Nanobody substitutions against a PqqD family protein

The target was an HPr-rel-A system PqqD family protein from Alphaproteobacteria, possibly a single domain of it. Its site comprised strands running from R15 to L36, the D37–V40 segment that follows, and a helix bearing R80, E83, L84 and T87.

Target sequence: MSSQIYRTDFPNQCRTHAIDGMTLIFHRPSGMTHFLDSPVPEMLALLGETPMSAAELSVSLCTRLEMPHDAEALAVVEARLAELIATGLVQAG

Starting nanobody: QVQLQESGGGLVQAGGSLRLSCAASGTIFSKNIVGWYRQAPGKEREFVAAITSRGGTLYADSVKGRFTISRDNAKNTVYLQMNSLKPEDTAVYYCAVFLRRYSSMSTPAYWGQGTQVTVSS

Predicted structure:
Amino acid sequence: MSSQIYRTDFPNQCRTHAIDGMTLIFHRPSGMTHFLDSPVPEMLALLGETPMSAAELSVSLCTRLEMPHDAEALAVVEARLAELIATGLVQAG
Amino acid sequence: QVQLQESGGGLVQAGGSLRLSCAASGTIFSKNIVGWYRQAPGKEREFVAAITSRGGTLYADSVKGRFTISRDNAKNTVYLQMNSLKPEDTAVYYCAVFLRRYSSMSTPAYWGQGTQVTVSS
């Protein structure tokens, strides 16, 4: 499981709007609406470009956000991925 | 216990105006994202407008320029001013409070009972 690949259909079938430092996402097939805080919109954008593992995603995310990559960054990414899977915005595999 | 009550719906001629209200108890609207949704018969519920805790507003493309969402924190009430109404706006309108479900995500958690808006040609 440590090499698990994650993927998303984002932004396909979704509309997004930036507001007050958050991102509103509409997932048209489910009718679900989410207000997302950083780093979740950035994670979805990266996974939408290419499927990747949590380790790869944490490196890419820190690069995009101009932050140092460390063990805390990976832990945050893993926690956010679990939440995104629970909502159906991200799939494992 | 959060309770939301919509009011202000009714029958109106195309081109007319209505103002919907959503009053809340058990939560403080000034601290939450509040949204309006609508559902026409045989269609999926769709987003109409939202107002954030910081006062930012967002509208669906179909209503932008015609509808205005606002909040009166003293009355713990959110409004939807609907102008230039069209028959396509006919629906049951619901208000919803977004709650933080996860550390970086908020989603609708409490819904009102809905108020019918009917726009006749």

All structures and binding outcomes here came from computation, and none was measured. Numbering is sequential along each chain, rather than by an antibody scheme. Substitutions always refer to the nanobody, and each design was compared with the parent, the best design up to that point.

1. T52D and T57F changed CDR2, and S106P changed CDR3. T52 had contacted target I19 and M22 and hydrogen-bonded to D20, T57 had grazed I19, and S106 had paired backbone to backbone with target F35. Predicted binding was far weaker, and no reliable pose emerged. Aspartate may have repelled target D20, and proline lacks the amide hydrogen used in backbone pairing.

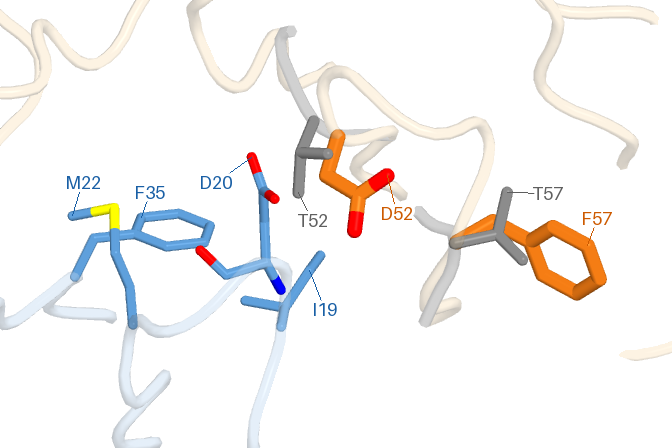
T52D and T57F near target I19, D20, M22 and F35, with old side chains gray, new ones orange and target residues blue. Only one of the repeated predictions is pictured each time, with dashes for its possible hydrogen bonds; the text counts only contacts that most of the models share.

2. G56S in CDR2 came with S103E and S106K in CDR3. G56 had hydrogen-bonded through its backbone to target D20, S103 had bonded to target R80, and S106 had paired with target F35. Predicted affinity increased, making this the parent. S56 bonded to D20 and added packing on target I19, E103 lay against R80, and K106 preserved the pairing. Nanobody T107 gained a bond to target H34, although D61 lost its salt bridge to target R15. The added contacts may have outweighed the losses.

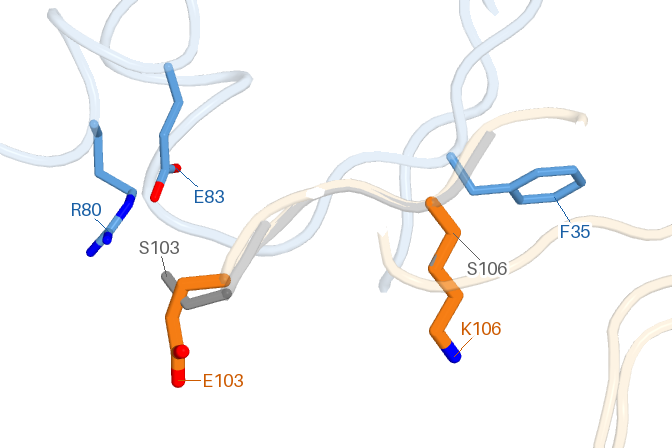
S106K and S103E beside target F35, R80 and E83.

3. F98G and K106R both altered CDR3, where F98 had rested on target T33 and F35 and K106 had paired with F35. The design scored far below the parent in the prediction. R106 kept the pairing, but G98 made no lasting contact. Removing the aromatic ring probably left a gap over the target's strand.

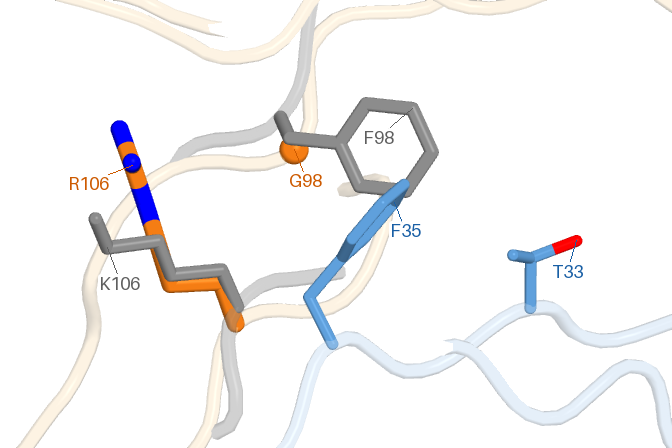
K106R and F98G with target T33 and F35.

4. L58V and T107S shortened side chains in CDR2 and CDR3. L58 had packed on target H17 and L24, while T107 had hydrogen-bonded to target H34 and the T33 backbone. The pair was predicted to stabilize the complex and was carried forward. V58 additionally reached target I19, S107 retained only the H34 bond, and nanobody D61 recovered its salt bridge to target R15. Valine may have fitted this largely hydrophobic patch more closely.

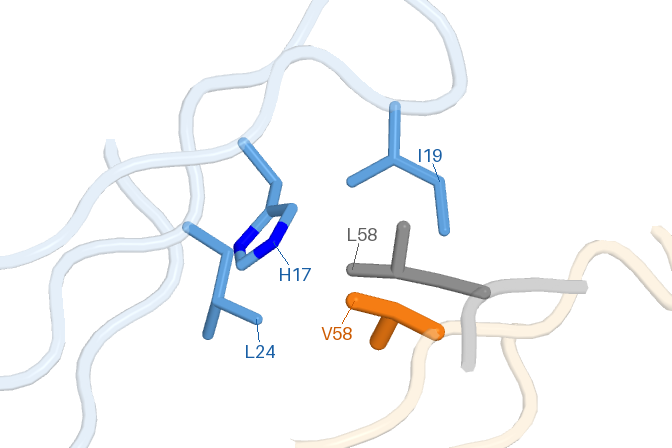
L58V against target H17, I19 and L24.

5. S56R, R100M and Y102R were combined. S56 had touched target I19 and bonded to D20; in CDR3, R100 had formed a salt bridge with target D37, and Y102 had packed on target E83 and T87. Predicted affinity fell sharply, with no dependable pose. Arginine may have been too bulky at 56 despite the nearby acid, but the changes in CDR3 could equally have been responsible.

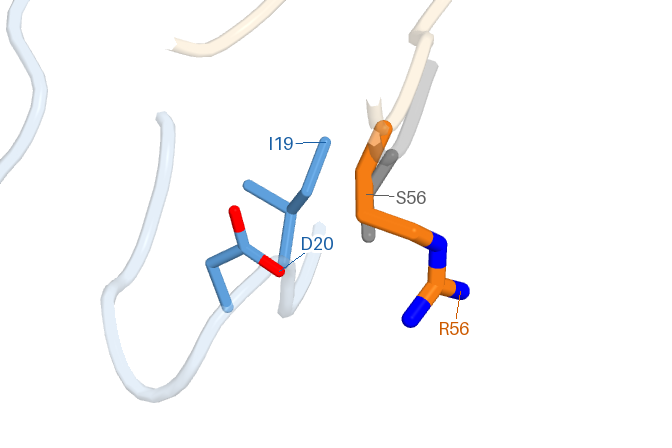
S56R beside target I19 and D20.

6. R54Y in CDR2 accompanied S104Y and K106I in CDR3. R54 had lain against target D20, S104 had paired with the target D37 backbone and touched V40, and K106 had paired with target F35. Predicted binding was essentially unchanged, so the parent stayed. Y54 still met D20, both backbone pairings survived, and Y104 reached target R80 and hydrogen-bonded to E83. Lost packing by nanobody I33, Y102 and E103 may have offset these gains.

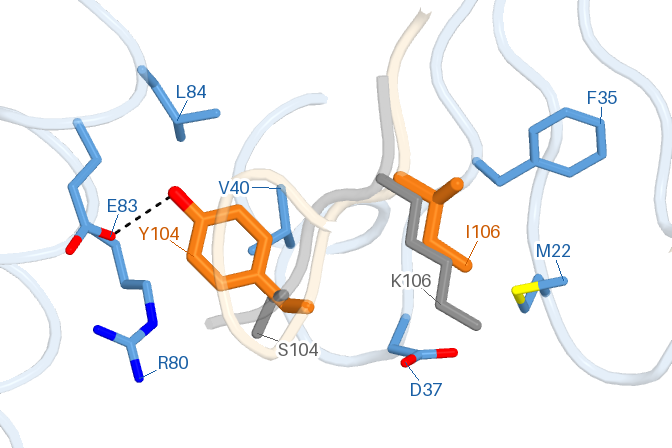
S104Y and K106I among target F35, D37, V40, R80 and E83.

7. A50V, T52M and S56D all fell in CDR2. In this parent A50 had touched target F35, while T52 and S56 had each packed on target I19 and hydrogen-bonded to D20. The substitutions were predicted to destabilize the complex greatly. V50 and M52 both contacted F35, but the bonds from 52 and 56 to D20 disappeared, and D56 brought a negative charge close to it. That acid probably suited hydroxyl partners much better.

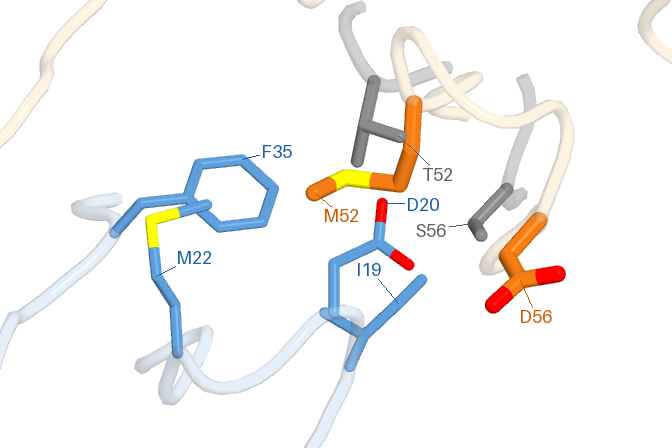
T52M and S56D around target I19, D20, M22 and F35.

8. S56T was joined by S104Q and A109G in CDR3. S56 had contacted target I19 and D20, S104 had paired with target D37 and touched V40, and A109 had made no persistent contact. Predicted binding was stronger, and this became the parent. T56 preserved the I19 packing and D20 bond, while G109 stayed clear of the target. Q104 kept the pairing and hydrogen-bonded to target R80, and nanobody R101 gained packing on target T87 as Y102 lost it. Glutamine's reach to the helix plausibly helped, though it was not tested alone.

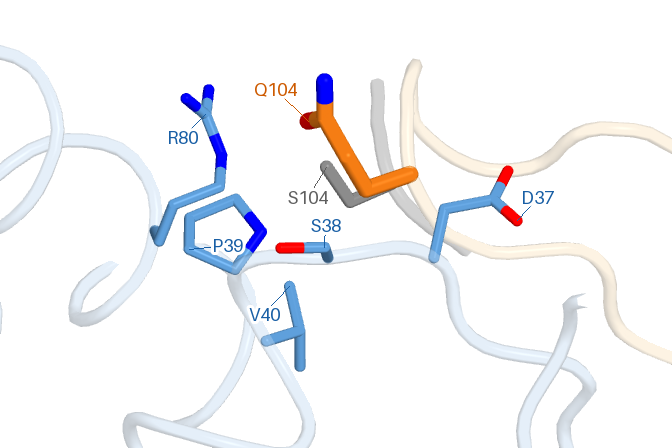
S104Q with target D37, V40 and R80.

9. Q104S, M105A and K106D replaced consecutive CDR3 residues. Q104 had bonded to target D37 and R80, M105 had packed on target H34, L36 and T87, and K106 had paired with F35. Predicted affinity decreased steeply, and the pose could not be placed with confidence. Serine had served at 104 earlier, so the likelier causes were the lost methionine bulk or the charge reversal at 106.

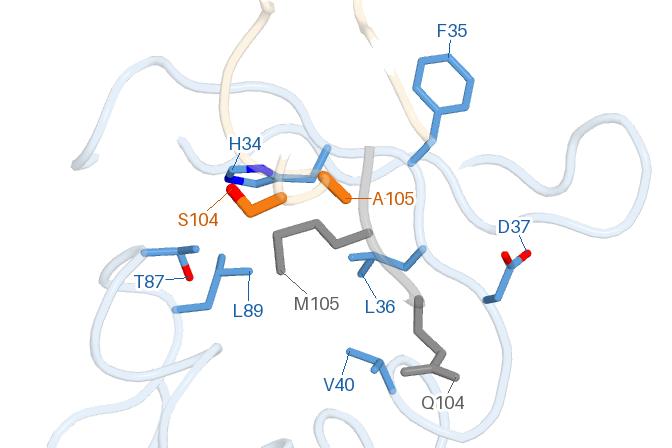
Q104S and M105A, laid onto the parent's pose, near target H34, L36, D37 and T87.

10. I33V in CDR1 was combined with R54Y and F98T. Nanobody I33 had packed on target F35, R54 on target D20, and F98 on target T33 and F35. The modelled complex scored far below the parent and had no trustworthy pose. Since Y54 had been tolerated in design 6, shrinking both side chains that covered F35 was the more plausible problem.

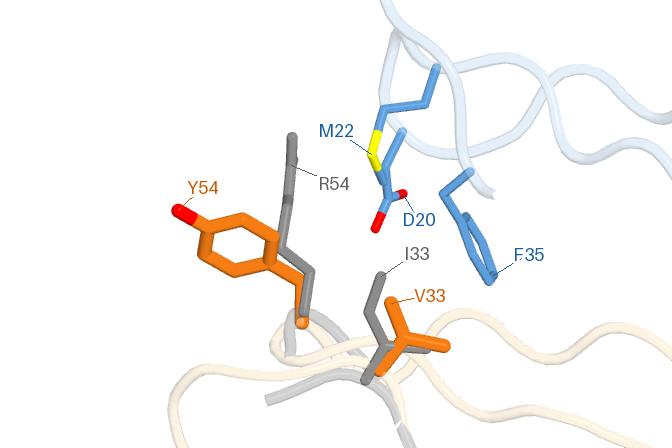
R54Y and I33V, laid onto the parent's pose, with target D20, M22 and F35.

11. T56A, F98M and Y102G came next. T56 had touched target I19 and bonded to D20, F98 had covered target T33 and F35, and Y102 had rested on target E83. Predicted binding was weaker. A56 kept its packing without the hydrogen bond, M98 reached only F35, and G102 scarcely met E83. A new salt bridge from nanobody R54 to target D20 apparently did not compensate.

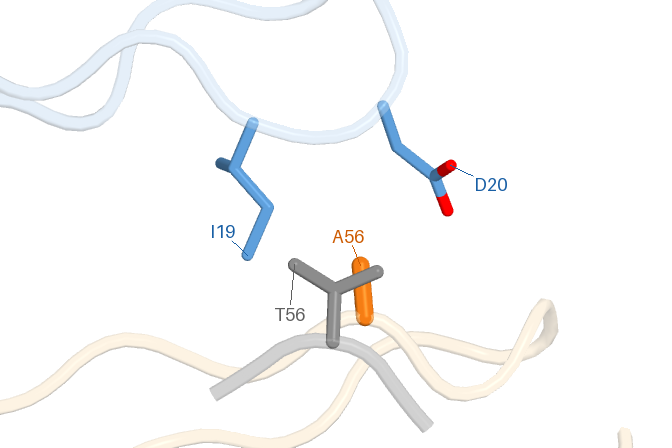
T56A next to target I19 and D20.

12. T52V and Y59K in CDR2 accompanied R101L in CDR3. T52 had packed on target I19 and D20 and bonded to D20, Y59 had brushed target H17, and R101 had touched target T87. Predicted affinity dropped markedly. V52 retained only I19, and neither K59 nor L101 held a contact. Valine has threonine's shape without its hydroxyl, so the missing D20 bond was a reasonable suspect, although the other substitutions may have contributed.

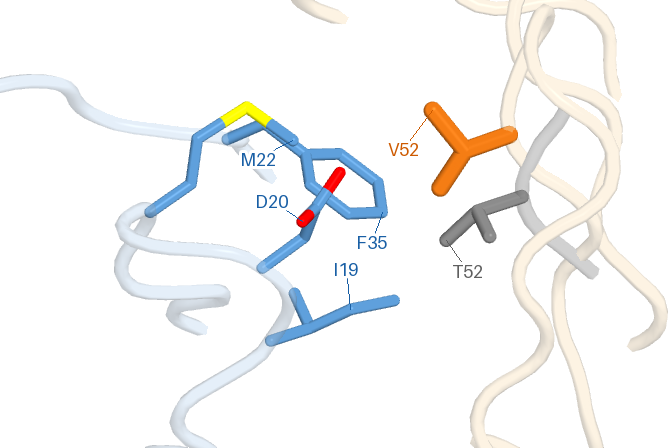
T52V among target I19, D20, M22 and F35.

13. T56H, Y102I and S107V replaced hydroxyl-bearing residues. T56 had bonded to target D20 and packed on I19, Y102 had lain on target E83, and S107 had bonded to target H34. A large destabilization was predicted, with no well-defined pose. Histidine might have crowded position 56, and valine's side chain could not hydrogen-bond at 107.

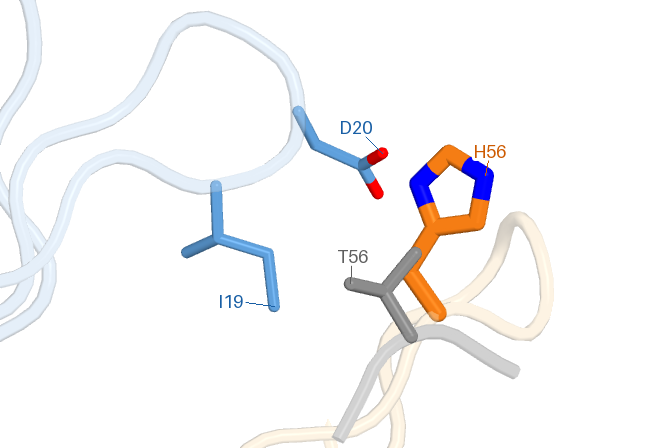
T56H beside target I19 and D20.

14. Y102K and Q104L altered CDR3, where Y102 had packed on target E83 and Q104 had bonded to target D37 and R80. Predicted binding was much weaker. K102 touched E83 without forming a salt bridge. L104 kept the backbone pairing and packed on target V40 and R80, but lost the R80 bond, and nanobody R101 left target T87. Earlier parents had managed without that bond from 104, so the contacts did not fully explain so large a drop.

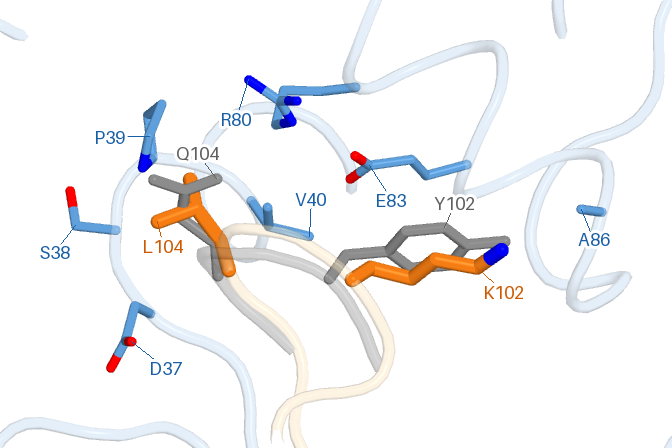
Q104L and Y102K near target D37, V40, R80 and E83.

15. T57I, R100Y and Y102H were made together. T57 had only skimmed target I19, as R100 had target D37 in this parent, and Y102 had packed on target E83. The prediction placed this design far below the parent. I57 and Y100 made no stable contacts, whereas H102 kept E83 and bonded to target R80. Nanobody T52 lost its packing on target D20, but other contacts appeared, leaving the cause unclear.

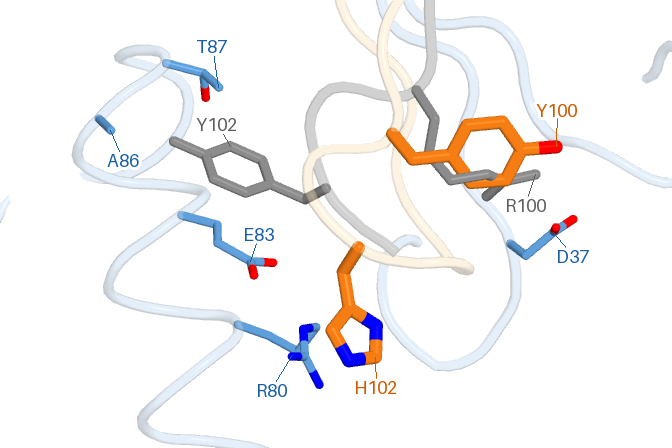
Y102H and R100Y with target D37, R80, E83 and T87.

16. I33V, F98Y and R101I changed CDR1 and CDR3. Nanobody I33 had touched target F35, F98 had covered target T33 and F35, and R101 had met target T87. Predicted affinity decreased greatly. V33 traded F35 for target L24, Y98 added target L24 and H34, and I101 spread over target L36, E83, L84 and T87. This broader packing may have disturbed the fit nearby, since nanobody Q104 lost its bond to target R80 and T52 its packing on D20.

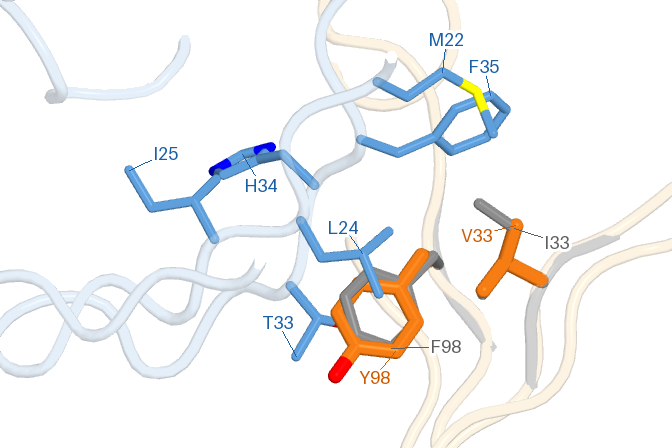
F98Y and I33V near target L24, T33, H34 and F35, with the parent laid onto the new pose.

17. T56G accompanied M105I and K106I. T56 had engaged target I19 and D20, M105 had packed on target H34, L36 and T87, and K106 had paired with F35. The combination was predicted to destabilize the complex. G56 made only glancing contact, I105 exchanged H34 for target L84, and I106 kept the pairing while packing on F35. As I106 had been tolerated before, the changes at 56 and 105 were likelier causes.

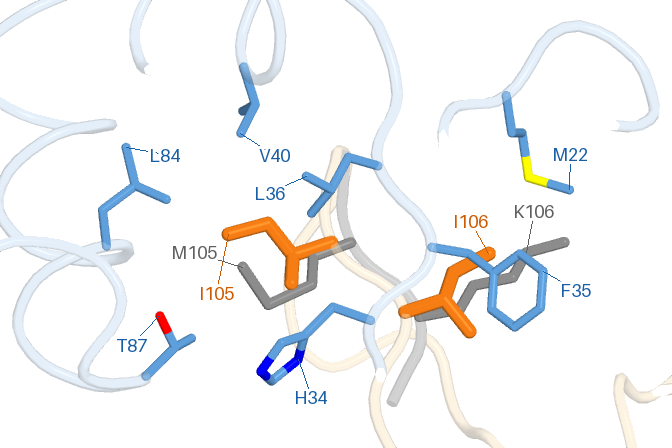
M105I and K106I against target H34, F35, L36, L84 and T87.

18. T56L, Q104N and M105L were introduced. T56 had bonded to target D20 and touched I19, Q104 had bonded to target D37 and R80, and M105 had contacted target H34, L36 and T87. Predicted binding weakened severely, and the pose shifted. L56 merely packed on D20, N104 lost steady contact, L105 kept only T87, and nanobody T52 let go of D20. Loosening CDR2 and CDR3 together probably allowed the shift.

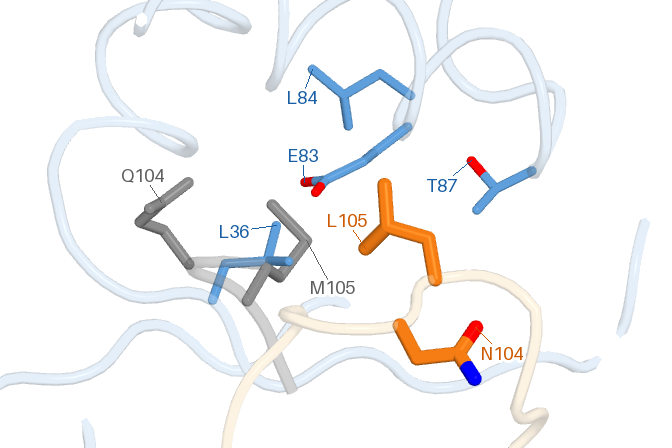
M105L and Q104N near target L36, E83, L84 and T87, with the parent laid onto the new pose.

Design 8 was the best overall, carrying G56T, L58V, S103E, S104Q, S106K, T107S and A109G relative to the start. Its predicted binding was far stronger than the starting nanobody's, and its interface was modelled with confidence.

Final nanobody: QVQLQESGGGLVQAGGSLRLSCAASGTIFSKNIVGWYRQAPGKEREFVAAITSRGTTVYADSVKGRFTISRDNAKNTVYLQMNSLKPEDTAVYYCAVFLRRYEQMKSPGYWGQGTQVTVSS

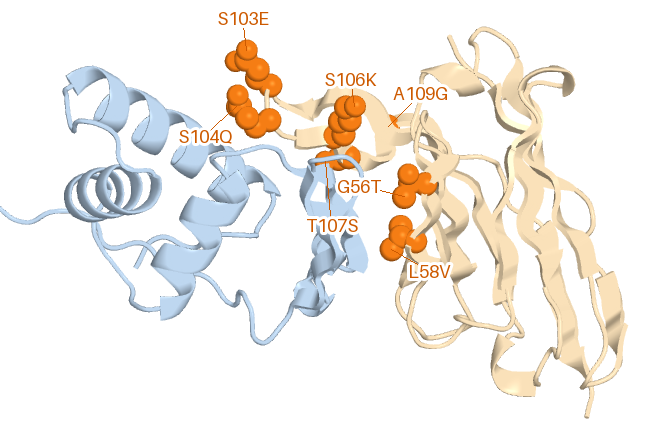
The whole final complex, with the target pale blue, the nanobody pale orange and side chains differing from the start as orange spheres.

Because substitutions always came in groups, individual preferences remained inferences. In CDR2, the predictions favored small hydroxyl-bearing residues at 52 and 56 to bond with target D20, and valine at 58 over target H17, I19 and L24. On the target's strands, they favored nanobody I33 and F98 covering F35. The framework contacts, never substituted, were Y37 with target T33, F47 with target L24 and F26, and D61 with target R15.

In CDR3, the predictions favored backbone pairing from 104 and 106 to target D37 and F35, which tolerated several side chains. The preferred arrangement had glutamine at 104 reaching target R80, methionine at 105 against target H34, L36 and T87, serine at 107 bonding to H34, and tyrosine at 102 on target E83. The predictions argued against acidic or bulky residues at 52 and 56, proline at 106, and replacing F98, Y102 or M105, even when a replacement offered extra contacts.